# Nanobody mutations against a Comamonas DUF3293 protein

Our target is a DUF3293 domain-containing protein from Comamonas: MPDTVLPEPLLHAYRSTHYRIQGQNWYLQIGEPQPALRPYYQRHAVQSAVYLTACNPLGELLPDEHNARRMEQLRQALQRAGWAYLEGFGEDPQGEWPGESSVLILGMDLHTARAWGQQWQQNALLYCGADTVPQLVLLR

Our starting nanobody, numbered sequentially along its chain: QLQLVESGGGLVQAGGSMRLSCAASRNIEGSIVGWHRQAPGKQRELVAKIGYRSIKYADSVKGRFTISRDNTKNTVYLQMNSLKVEDTAVYYCAAIDKYLMQYYWGQGTQVTVSS

The predicted pose of the binder on its target:
């Protein structure tokens, strides 16, 4: 079991989330292969993808306008660094929690993903390797 | 810190109605807010909860109780109709945020249903 300071109910919420991609009828789910990633891997000549948000750093709920500003800053940072990405939205299928704007970053390896997640003060992110199975990566 | 203050409790005859209020010290739109109750000698039980787009009721109150939220007043309500003697309890408001997962509880308000 990972050594984490994050509460178990939060970990359950992450695992229950549907990590949607804007304009697509599929989503990522932790522990479930997502073959829809393979055409993107092939098109971009990569074998990994990272699902990341800049919203609500360290789990502190911010107003929507602040989260929108943080997401725009993340997009600009990704563009300046040359990363291709898709727009995403993490959604609670039970409707208990508000959703969060996110991005699916193509080709980012796990080491780089941890650095970006920490820079944006996130509790966790998803990493998908060549097997297309999203893994919950805890940053705290 | 989040503070919750319940109000609206008291004595009511069986078959009557009562509305409880839970006023929060800050915006709770991103929180799950619930009403719980504890009758003498019993464990505290969930009565109703309201999330972002979801509402859930205990079977024993479904159809009689309605939970609602007014985000402009940071307040959650429990409308209780067709009250029964077995609804007699201390009613507590509770809230929890997704990321902190810390429960915040009010002090409770007594509801007594007389026959």
């Amino acid at each position: 079991m990972p050594d984490t300071v994050l509460p178990e109910p939060l970990l359950h919420a992450y695992r229950s989330t549907h990590y949607r991609i804007q304009g697509q009828n599929w989503y990522l789910q932790i522990g479930e292969p997502q073959p829809a990633l393979r055409p993107y891997y092939q098109r971009h000549a990569v074998q990994s993808a990272v699902y990341l948000t800049a919203c609500n750093p360290l789990g502190e709920l911010l107003p929507d306008e602040h989260n929108a500003r943080r997401m725009e800053q993340l997009r600009q940072a990704l563009q300046r660094a040359g990363w291709a990405y898709l727009e995403g939205f993490g959604e609670d299928p039970q409707g208990e929690w508000p959703g969060e704007s996110s991005v699916l970053i193509l080709g980012m390896d796990l080491h780089t993903a941890r650095a970006w997640g920490q820079q944006w003060q996130q509790n966790a992110l998803l990493y998908c390797g060549a097997d297309t199975v999203p893994q919950l990566v805890l940053l705290r | 810190q989040l503070q919750l203050v319940e109000s609206g409790g008291g004595l009511v005859q069986a078959g009557g109605s009562m509305r409880l209020s839970c006023a929060a010290s800050r915006n709770i739109e991103g929180s799950i807010v619930g009403w719980h109750r504890q009758a003498p000698g019993k464990q505290r039980e969930l009565v109703a909860k309201i999330g972002y787009r979801s509402i859930k009721y205990a079977d024993s109150v479904k159809g009689r109780f309605t939970i609602s939220r007014d985000n402009t007043k940071n307040t959650v309500y429990l409308q209780m109709n067709s009250l029964k003697v077995e609804d007699t309890a201390v009613y507590y408001c509770a809230a929890i945020d997704k990321y902190l997962m810390q429960y915040y509880w009010g002090q409770g308000t007594q509801v007594t249903v007389s026959s």

Every structure and binding outcome here is a computed prediction, not a measurement.

## M101L

Our first candidate, M101L in CDR3, is predicted to bind worse than the starting design. The binder's Met101 lies against target Pro7, Pro9, Leu10 and Trp97, and with leucine there the complex cannot be modelled reliably. Both side chains are hydrophobic, so the difference may be shape: methionine is slender and flexible, while leucine is shorter and branched. The starting design remains the incumbent, our best so far.

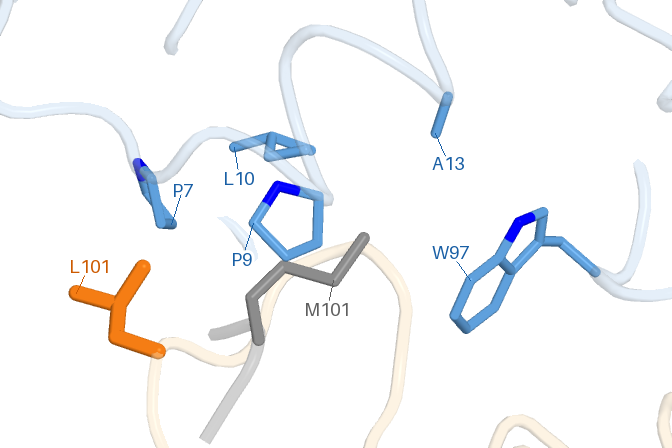
M101L beside target Pro7, Pro9, Leu10 and Trp97, with the old side chain gray, the new one orange and target residues blue. In every panel, a dashed line is a polar contact in that particular model; the text goes by what most predictions agree on, which may be fewer bonds.

## I32V+Y103F

Next comes I32V+Y103F, and the predicted gain is large. In CDR1, Val32 touches target Glu96 and Trp97 just as isoleucine does. In CDR3, Tyr103 has no lasting contact, whereas Phe103 settles against target Pro7, Pro9 and Leu10. Dropping the hydroxyl plausibly suits that nonpolar patch, although we cannot divide the credit between the mutations.

The neighbours rearrange too. Binder Ile96 now meets target Pro9, Leu10 and Trp97, and binder Met101 moves to target Leu6, Tyr14, Asn123 and Leu138. Some contacts go, including a backbone hydrogen bond from binder Tyr52 to target Gly95. We carry both mutations forward.

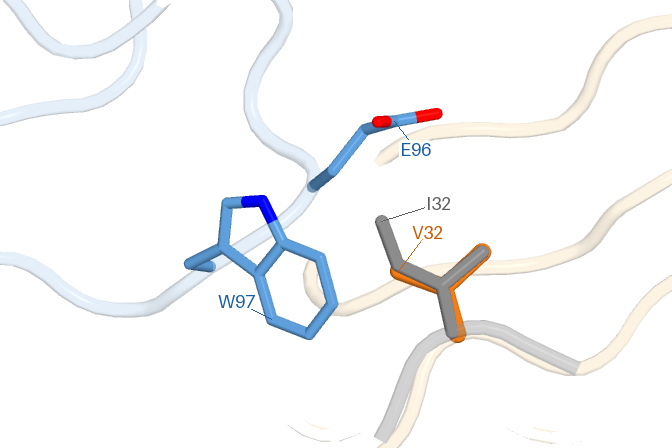
I32V beside target Glu96 and Trp97, with the old binder laid onto the new pose.

## K49R+M101Y

With K49R+M101Y, predicted affinity falls sharply. The incumbent's Lys49, in CDR2, forms a salt bridge with target Glu96, and its Met101 occupies the site around target Tyr14. The candidate has no dependable pose. Arginine keeps the charge but changes its geometry, and tyrosine adds a rigid ring; either could be responsible.

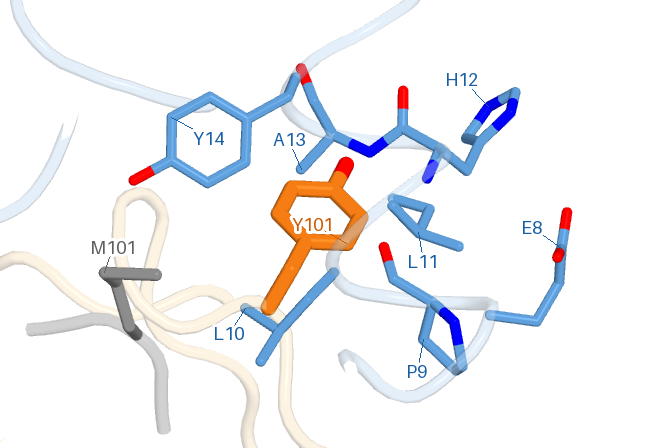
M101Y near target residues Glu8 through Tyr14, with the variant laid onto the earlier design's pose.

## M101L on the I32V+Y103F background

M101L, now made on the incumbent, comes out far behind in the prediction. This time methionine's partners are target Leu6, Tyr14, Asn123 and Leu138, yet leucine again leaves the binder's placement uncertain. In both settings, it seems, hydrophobicity alone is not enough.

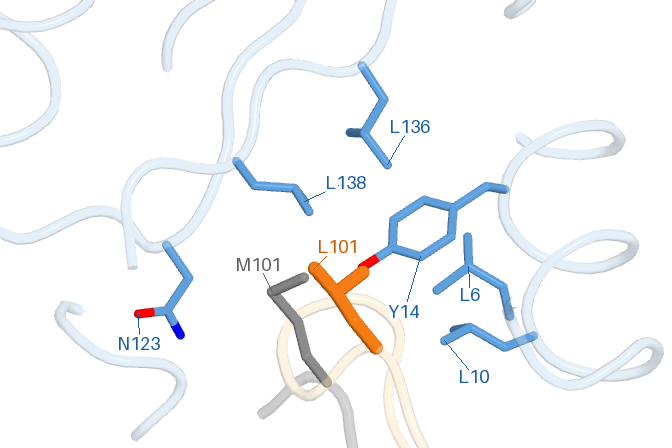
M101L among target Leu6, Tyr14, Asn123 and Leu138.

## Y99D

Y99D brings a large predicted loss. In CDR3, Tyr99 rests against target Gly59, Pro98 and Glu100, hydrogen-bonds to the Pro98 backbone, and uses its own backbone to bond with target Asn123. With aspartate, no trustworthy pose emerges. A likely reason is that we remove the ring while putting a negative charge near target Glu100.

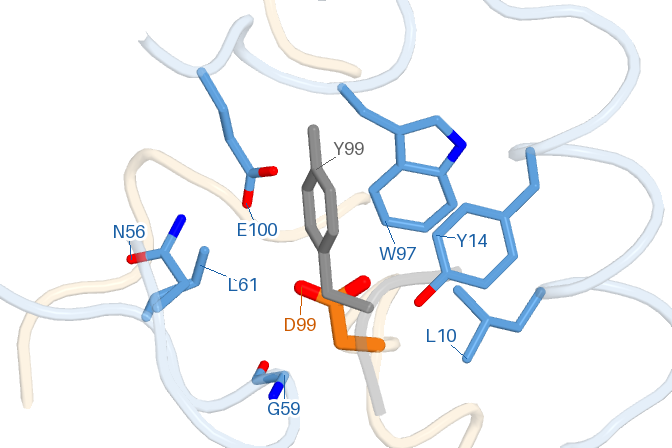
Y99D with target Asn56, Gly59, Leu61 and Glu100.

## M101Y

On its own, M101Y is predicted to bind much more weakly. Tyrosine leaves methionine's site around target Tyr14 and Leu138 and lies against Pro7 and Pro9 instead. Binder Ile96 also loses target Pro9 and Leu10. A few contacts from the starting design return, which suggests that the ring does not fit methionine's site and partly undoes the CDR3 rearrangement.

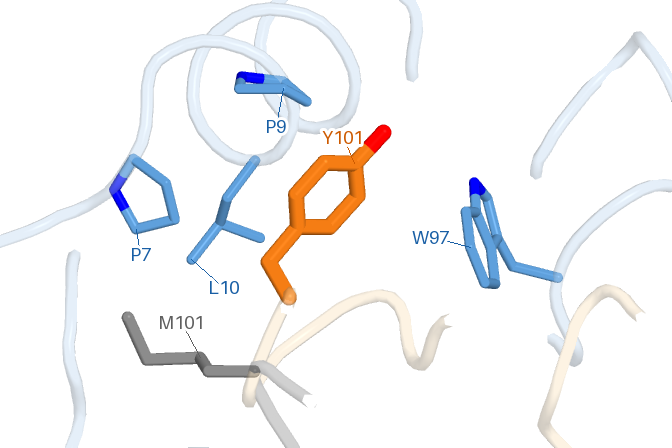
M101Y near target Pro7, Pro9, Leu10 and Trp97, with the old binder laid onto the new pose.

## Y52R+F103M

The pair Y52R+F103M is predicted to bind far worse. In the incumbent, CDR2's Tyr52 covers target Glu96, Trp97 and Pro98, while Phe103 covers target Pro7, Pro9 and Leu10. The candidate cannot be placed with any certainty. Losing flat aromatic surfaces may be the cause, but we cannot say which matters more.

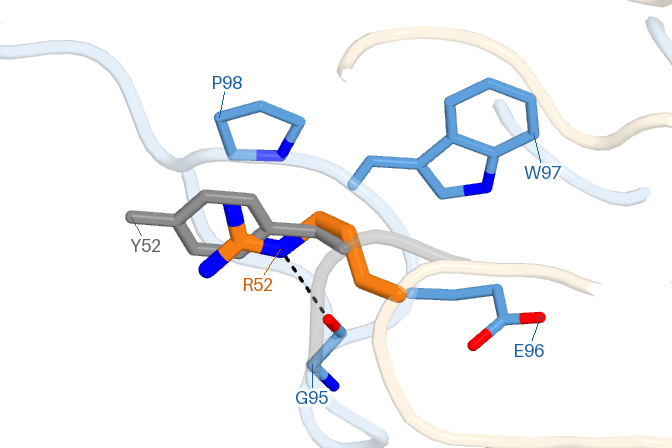
Y52R beside target Gly95, Glu96, Trp97 and Pro98.

## E29R+L100A

Predicted affinity rises with E29R+L100A. In CDR1, Glu29 has no stable partner, and Arg29 only grazes target Leu61. In CDR3, Leu100 leans on target Gly59 and Glu60, while alanine just brushes Leu58, Gly59 and Asn123. These contacts do not explain the gain. A more positive binder might suit this acidic surface, but neither mutation is tested alone. Both enter the incumbent.

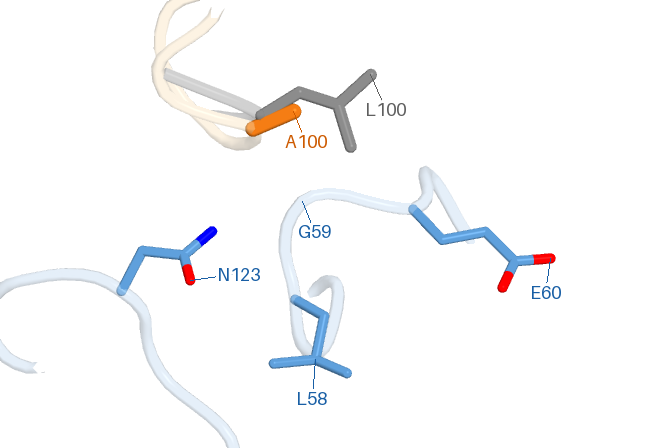
L100A beside target Leu58, Gly59, Glu60 and Asn123.

## G51L+R53N

In CDR2, G51L+R53N gives a steep predicted loss. Gly51 only skims target Gly95 and Glu96, whereas leucine reaches Trp97. But Asn53 lacks Arg53's backbone hydrogen bond to target Gly95, and binder Tyr52 loses both its backbone bond to target Glu96 and its contact with Trp97. Added bulk at the glycine may push the two backbones apart, though the asparagine could contribute.

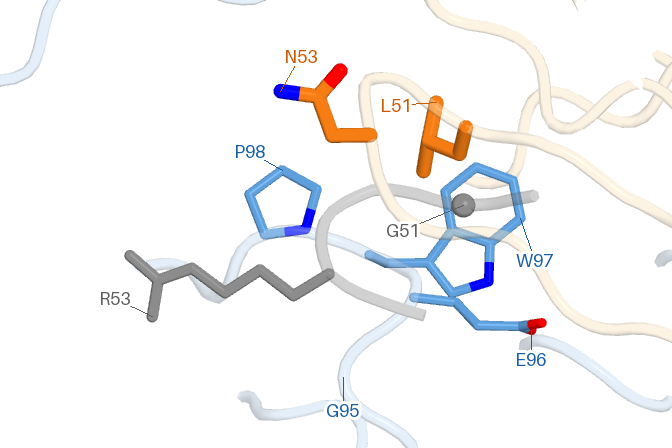
G51L+R53N along target Gly95, Glu96, Trp97 and Pro98.

## D97L

D97L comes out ahead in the prediction. This CDR3 position sits at the margin of the interface: aspartate lightly touches target Leu10, Gly59 and Trp97, and leucine only Leu10. Binder Tyr99 even loses its packing against target Pro98, so the contacts offer no explanation. Perhaps removing a charge near nonpolar surface lowers the cost of shedding water. This candidate becomes the incumbent.

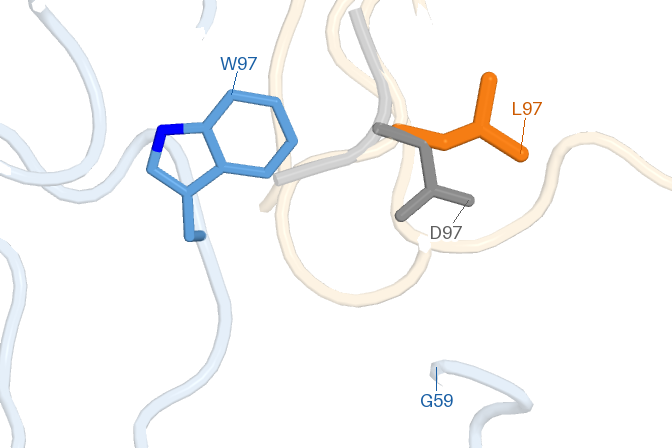
D97L near target Gly59 and Trp97.

## I96F

For I96F in CDR3, predicted affinity falls a long way. Phenylalanine keeps isoleucine's contacts with target Pro9, Leu10 and Trp97 and adds Ala13, and binder Arg26 gains a salt bridge to target Glu60. But consider the neighbours: binder Phe103 loses target Pro9 and Leu10, and binder Tyr99 loses target Gly59. The larger side chain appears to crowd a shared patch.

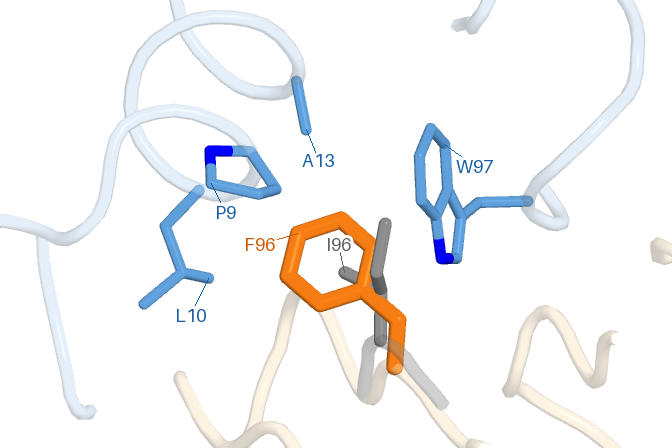
I96F against target Pro9, Leu10, Ala13 and Trp97.

## R29I+K98L

R29I+K98L is predicted to bind much worse. Binder position 29 stays in faint contact with target Leu61. In CDR3, Leu98 preserves lysine's packing against target Ala13, Tyr14 and Trp97 and its backbone bond to Tyr14, but the hydrogen bond to Thr17 disappears. That bond may matter, as may the positive charge that each mutation removes.

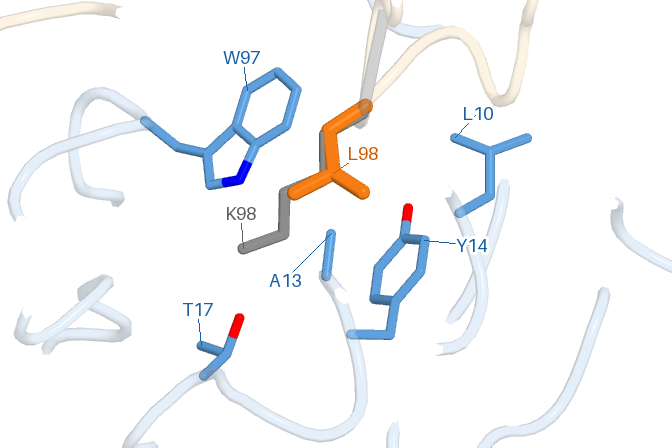
K98L beside target Ala13, Tyr14, Thr17 and Trp97.

## Y52R+I96T

Y52R+I96T lands far behind the incumbent in the prediction. Binder Arg52 touches target Glu96 and Pro98 but lacks tyrosine's contact with Trp97 and its backbone bond to Glu96. Binder Thr96 retains isoleucine's partners, target Pro9, Leu10 and Trp97, though a smaller, polar side chain probably suits them less well. The blame may be shared.

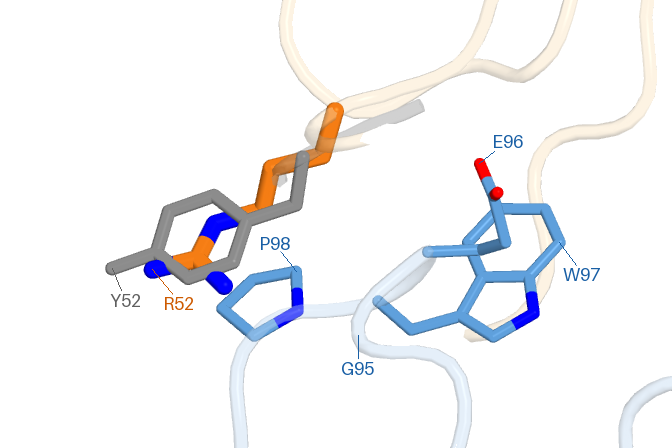
Y52R with target Glu96, Trp97 and Pro98.

## Y52R+Y99L

We see a large predicted loss for Y52R+Y99L. Here binder Arg52 keeps tyrosine's contacts, backbone bond included. Binder Leu99 still meets target Gly59 and Glu100 and bonds to Asn123, but without a hydroxyl it loses the hydrogen bond to the target's Pro98 backbone. Binder Met101 also slips off target Ala124. The missing hydroxyl is a plausible cause, though this pair does not isolate it.

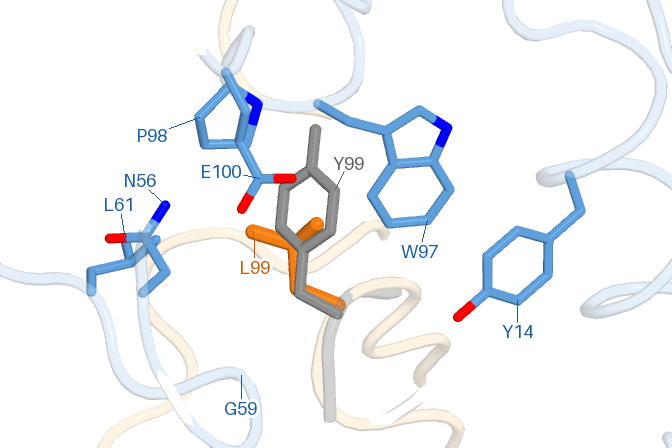
Y99L among target Gly59, Pro98 and Glu100.

## Y52E+S54D

Y52E+S54D, both in CDR2, is predicted to bind far more weakly. Glu52 holds the backbone bond to target Glu96 and the contact with Pro98, but loses Trp97. Ser54 only brushes that loop, whereas Asp54 puts a negative charge close to target Glu96. Repulsion and lost aromatic packing probably both contribute.

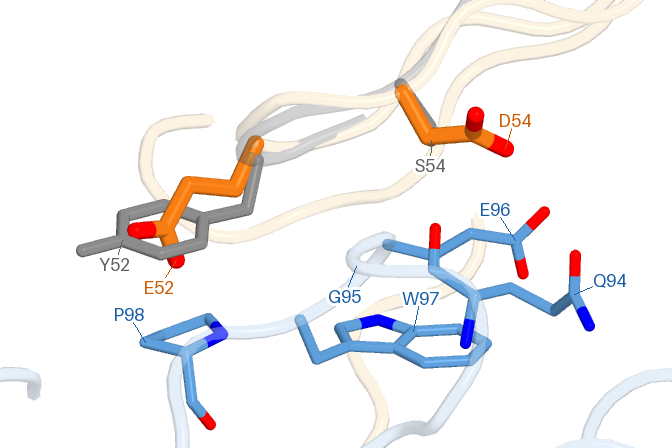
Y52E+S54D along the target loop from Gln94 to Pro98.

## I96R+A100N

Predicted affinity falls steeply with I96R+A100N. Binder Arg96 trades isoleucine's nonpolar contacts for a salt bridge with target Glu96, and Asn100 loses even alanine's light contacts. The whole binder shifts, and its Lys98 lets go of target Tyr14 and Thr17. Binder Arg29 gains a salt bridge to target Asp64, but the new charge pairs apparently cannot replace the lost fit.

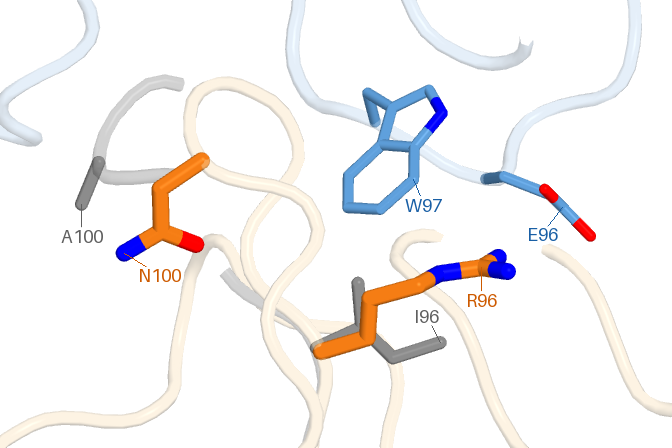
I96R+A100N with target Glu96 and Trp97, the old binder laid onto the new pose.

## G30K

G30K in CDR1 is predicted to bind worse. Glycine scarcely reaches target Leu61 and Trp97, while lysine lies against Leu61 and Pro98. Meanwhile binder Tyr99 loses target Gly59. As with I96F, a larger side chain seems to gain contact at another residue's expense.

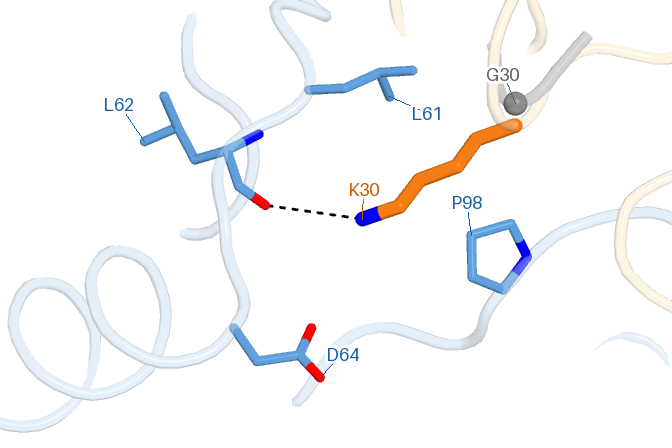
G30K near target Leu61, Leu62, Asp64 and Pro98.

## Y52L+Q102I

Y52L+Q102I comes out behind in the prediction. Binder Leu52 keeps the backbone bond to target Glu96 and the packing against Trp97 and Pro98, and CDR3 position 102 only grazes target Leu10 either way. Binder Tyr99 regains packing with target Pro98, while binder Met101 loses target Ala124. These small changes leave the loss largely unexplained, although a ring may cover the loop better than leucine.

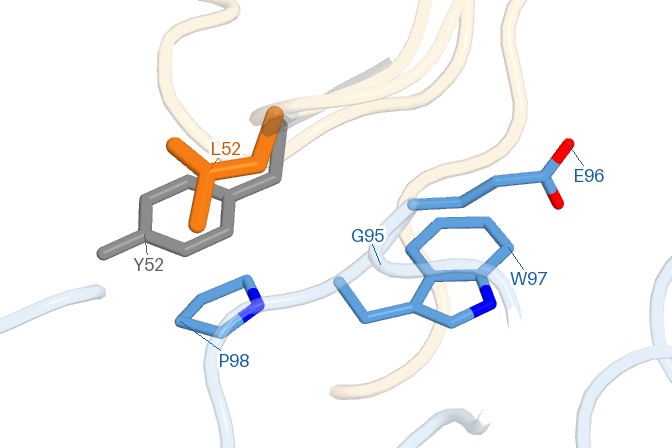
Y52L beside target Gly95, Glu96, Trp97 and Pro98.

## E29R+I32V+D97L+L100A+Y103F

The best design of the series carries E29R+I32V+D97L+L100A+Y103F. It is predicted to bind far more tightly than the start, and its interface is modelled with confidence.

Here is its sequence: QLQLVESGGGLVQAGGSMRLSCAASRNIRGSVVGWHRQAPGKQRELVAKIGYRSIKYADSVKGRFTISRDNTKNTVYLQMNSLKVEDTAVYYCAAILKYAMQFYWGQGTQVTVSS

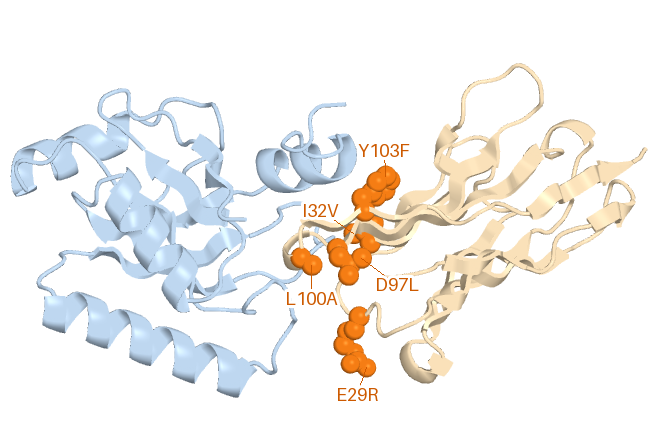
The whole final complex, with the target pale blue, the binder pale orange and side chains that differ from the start as orange spheres.

So what does this target want? The predictions favor a CDR3 with closely fitted nonpolar side chains. Binder Ile96 and Phe103 share the patch at target Pro9 and Leu10, and a flexible Met101 fits beside target Tyr14 and Leu138, where neither leucine nor tyrosine substitutes. They also favor residues that both pack and hydrogen-bond: binder Lys98 reaching target Thr17, and binder Tyr99 reaching the target's Pro98 backbone.

Along the target loop from Gly95 to Pro98, the favored binder has a compact Val32, a positive Lys49 opposite target Glu96, and backbone hydrogen bonds from positions 52 and 53. Glycine at 51 and tyrosine at 52 appear preferable, though all the evidence on these positions comes from paired mutations. At the margin, leucine is favored over aspartate at binder position 97, as is Arg29 together with Ala100.

Finally, the predictions argue against negative charge near target Glu96 or Glu100, polar replacements for binder Ile96, and extra bulk that displaces a neighbour, even when it adds a contact of its own.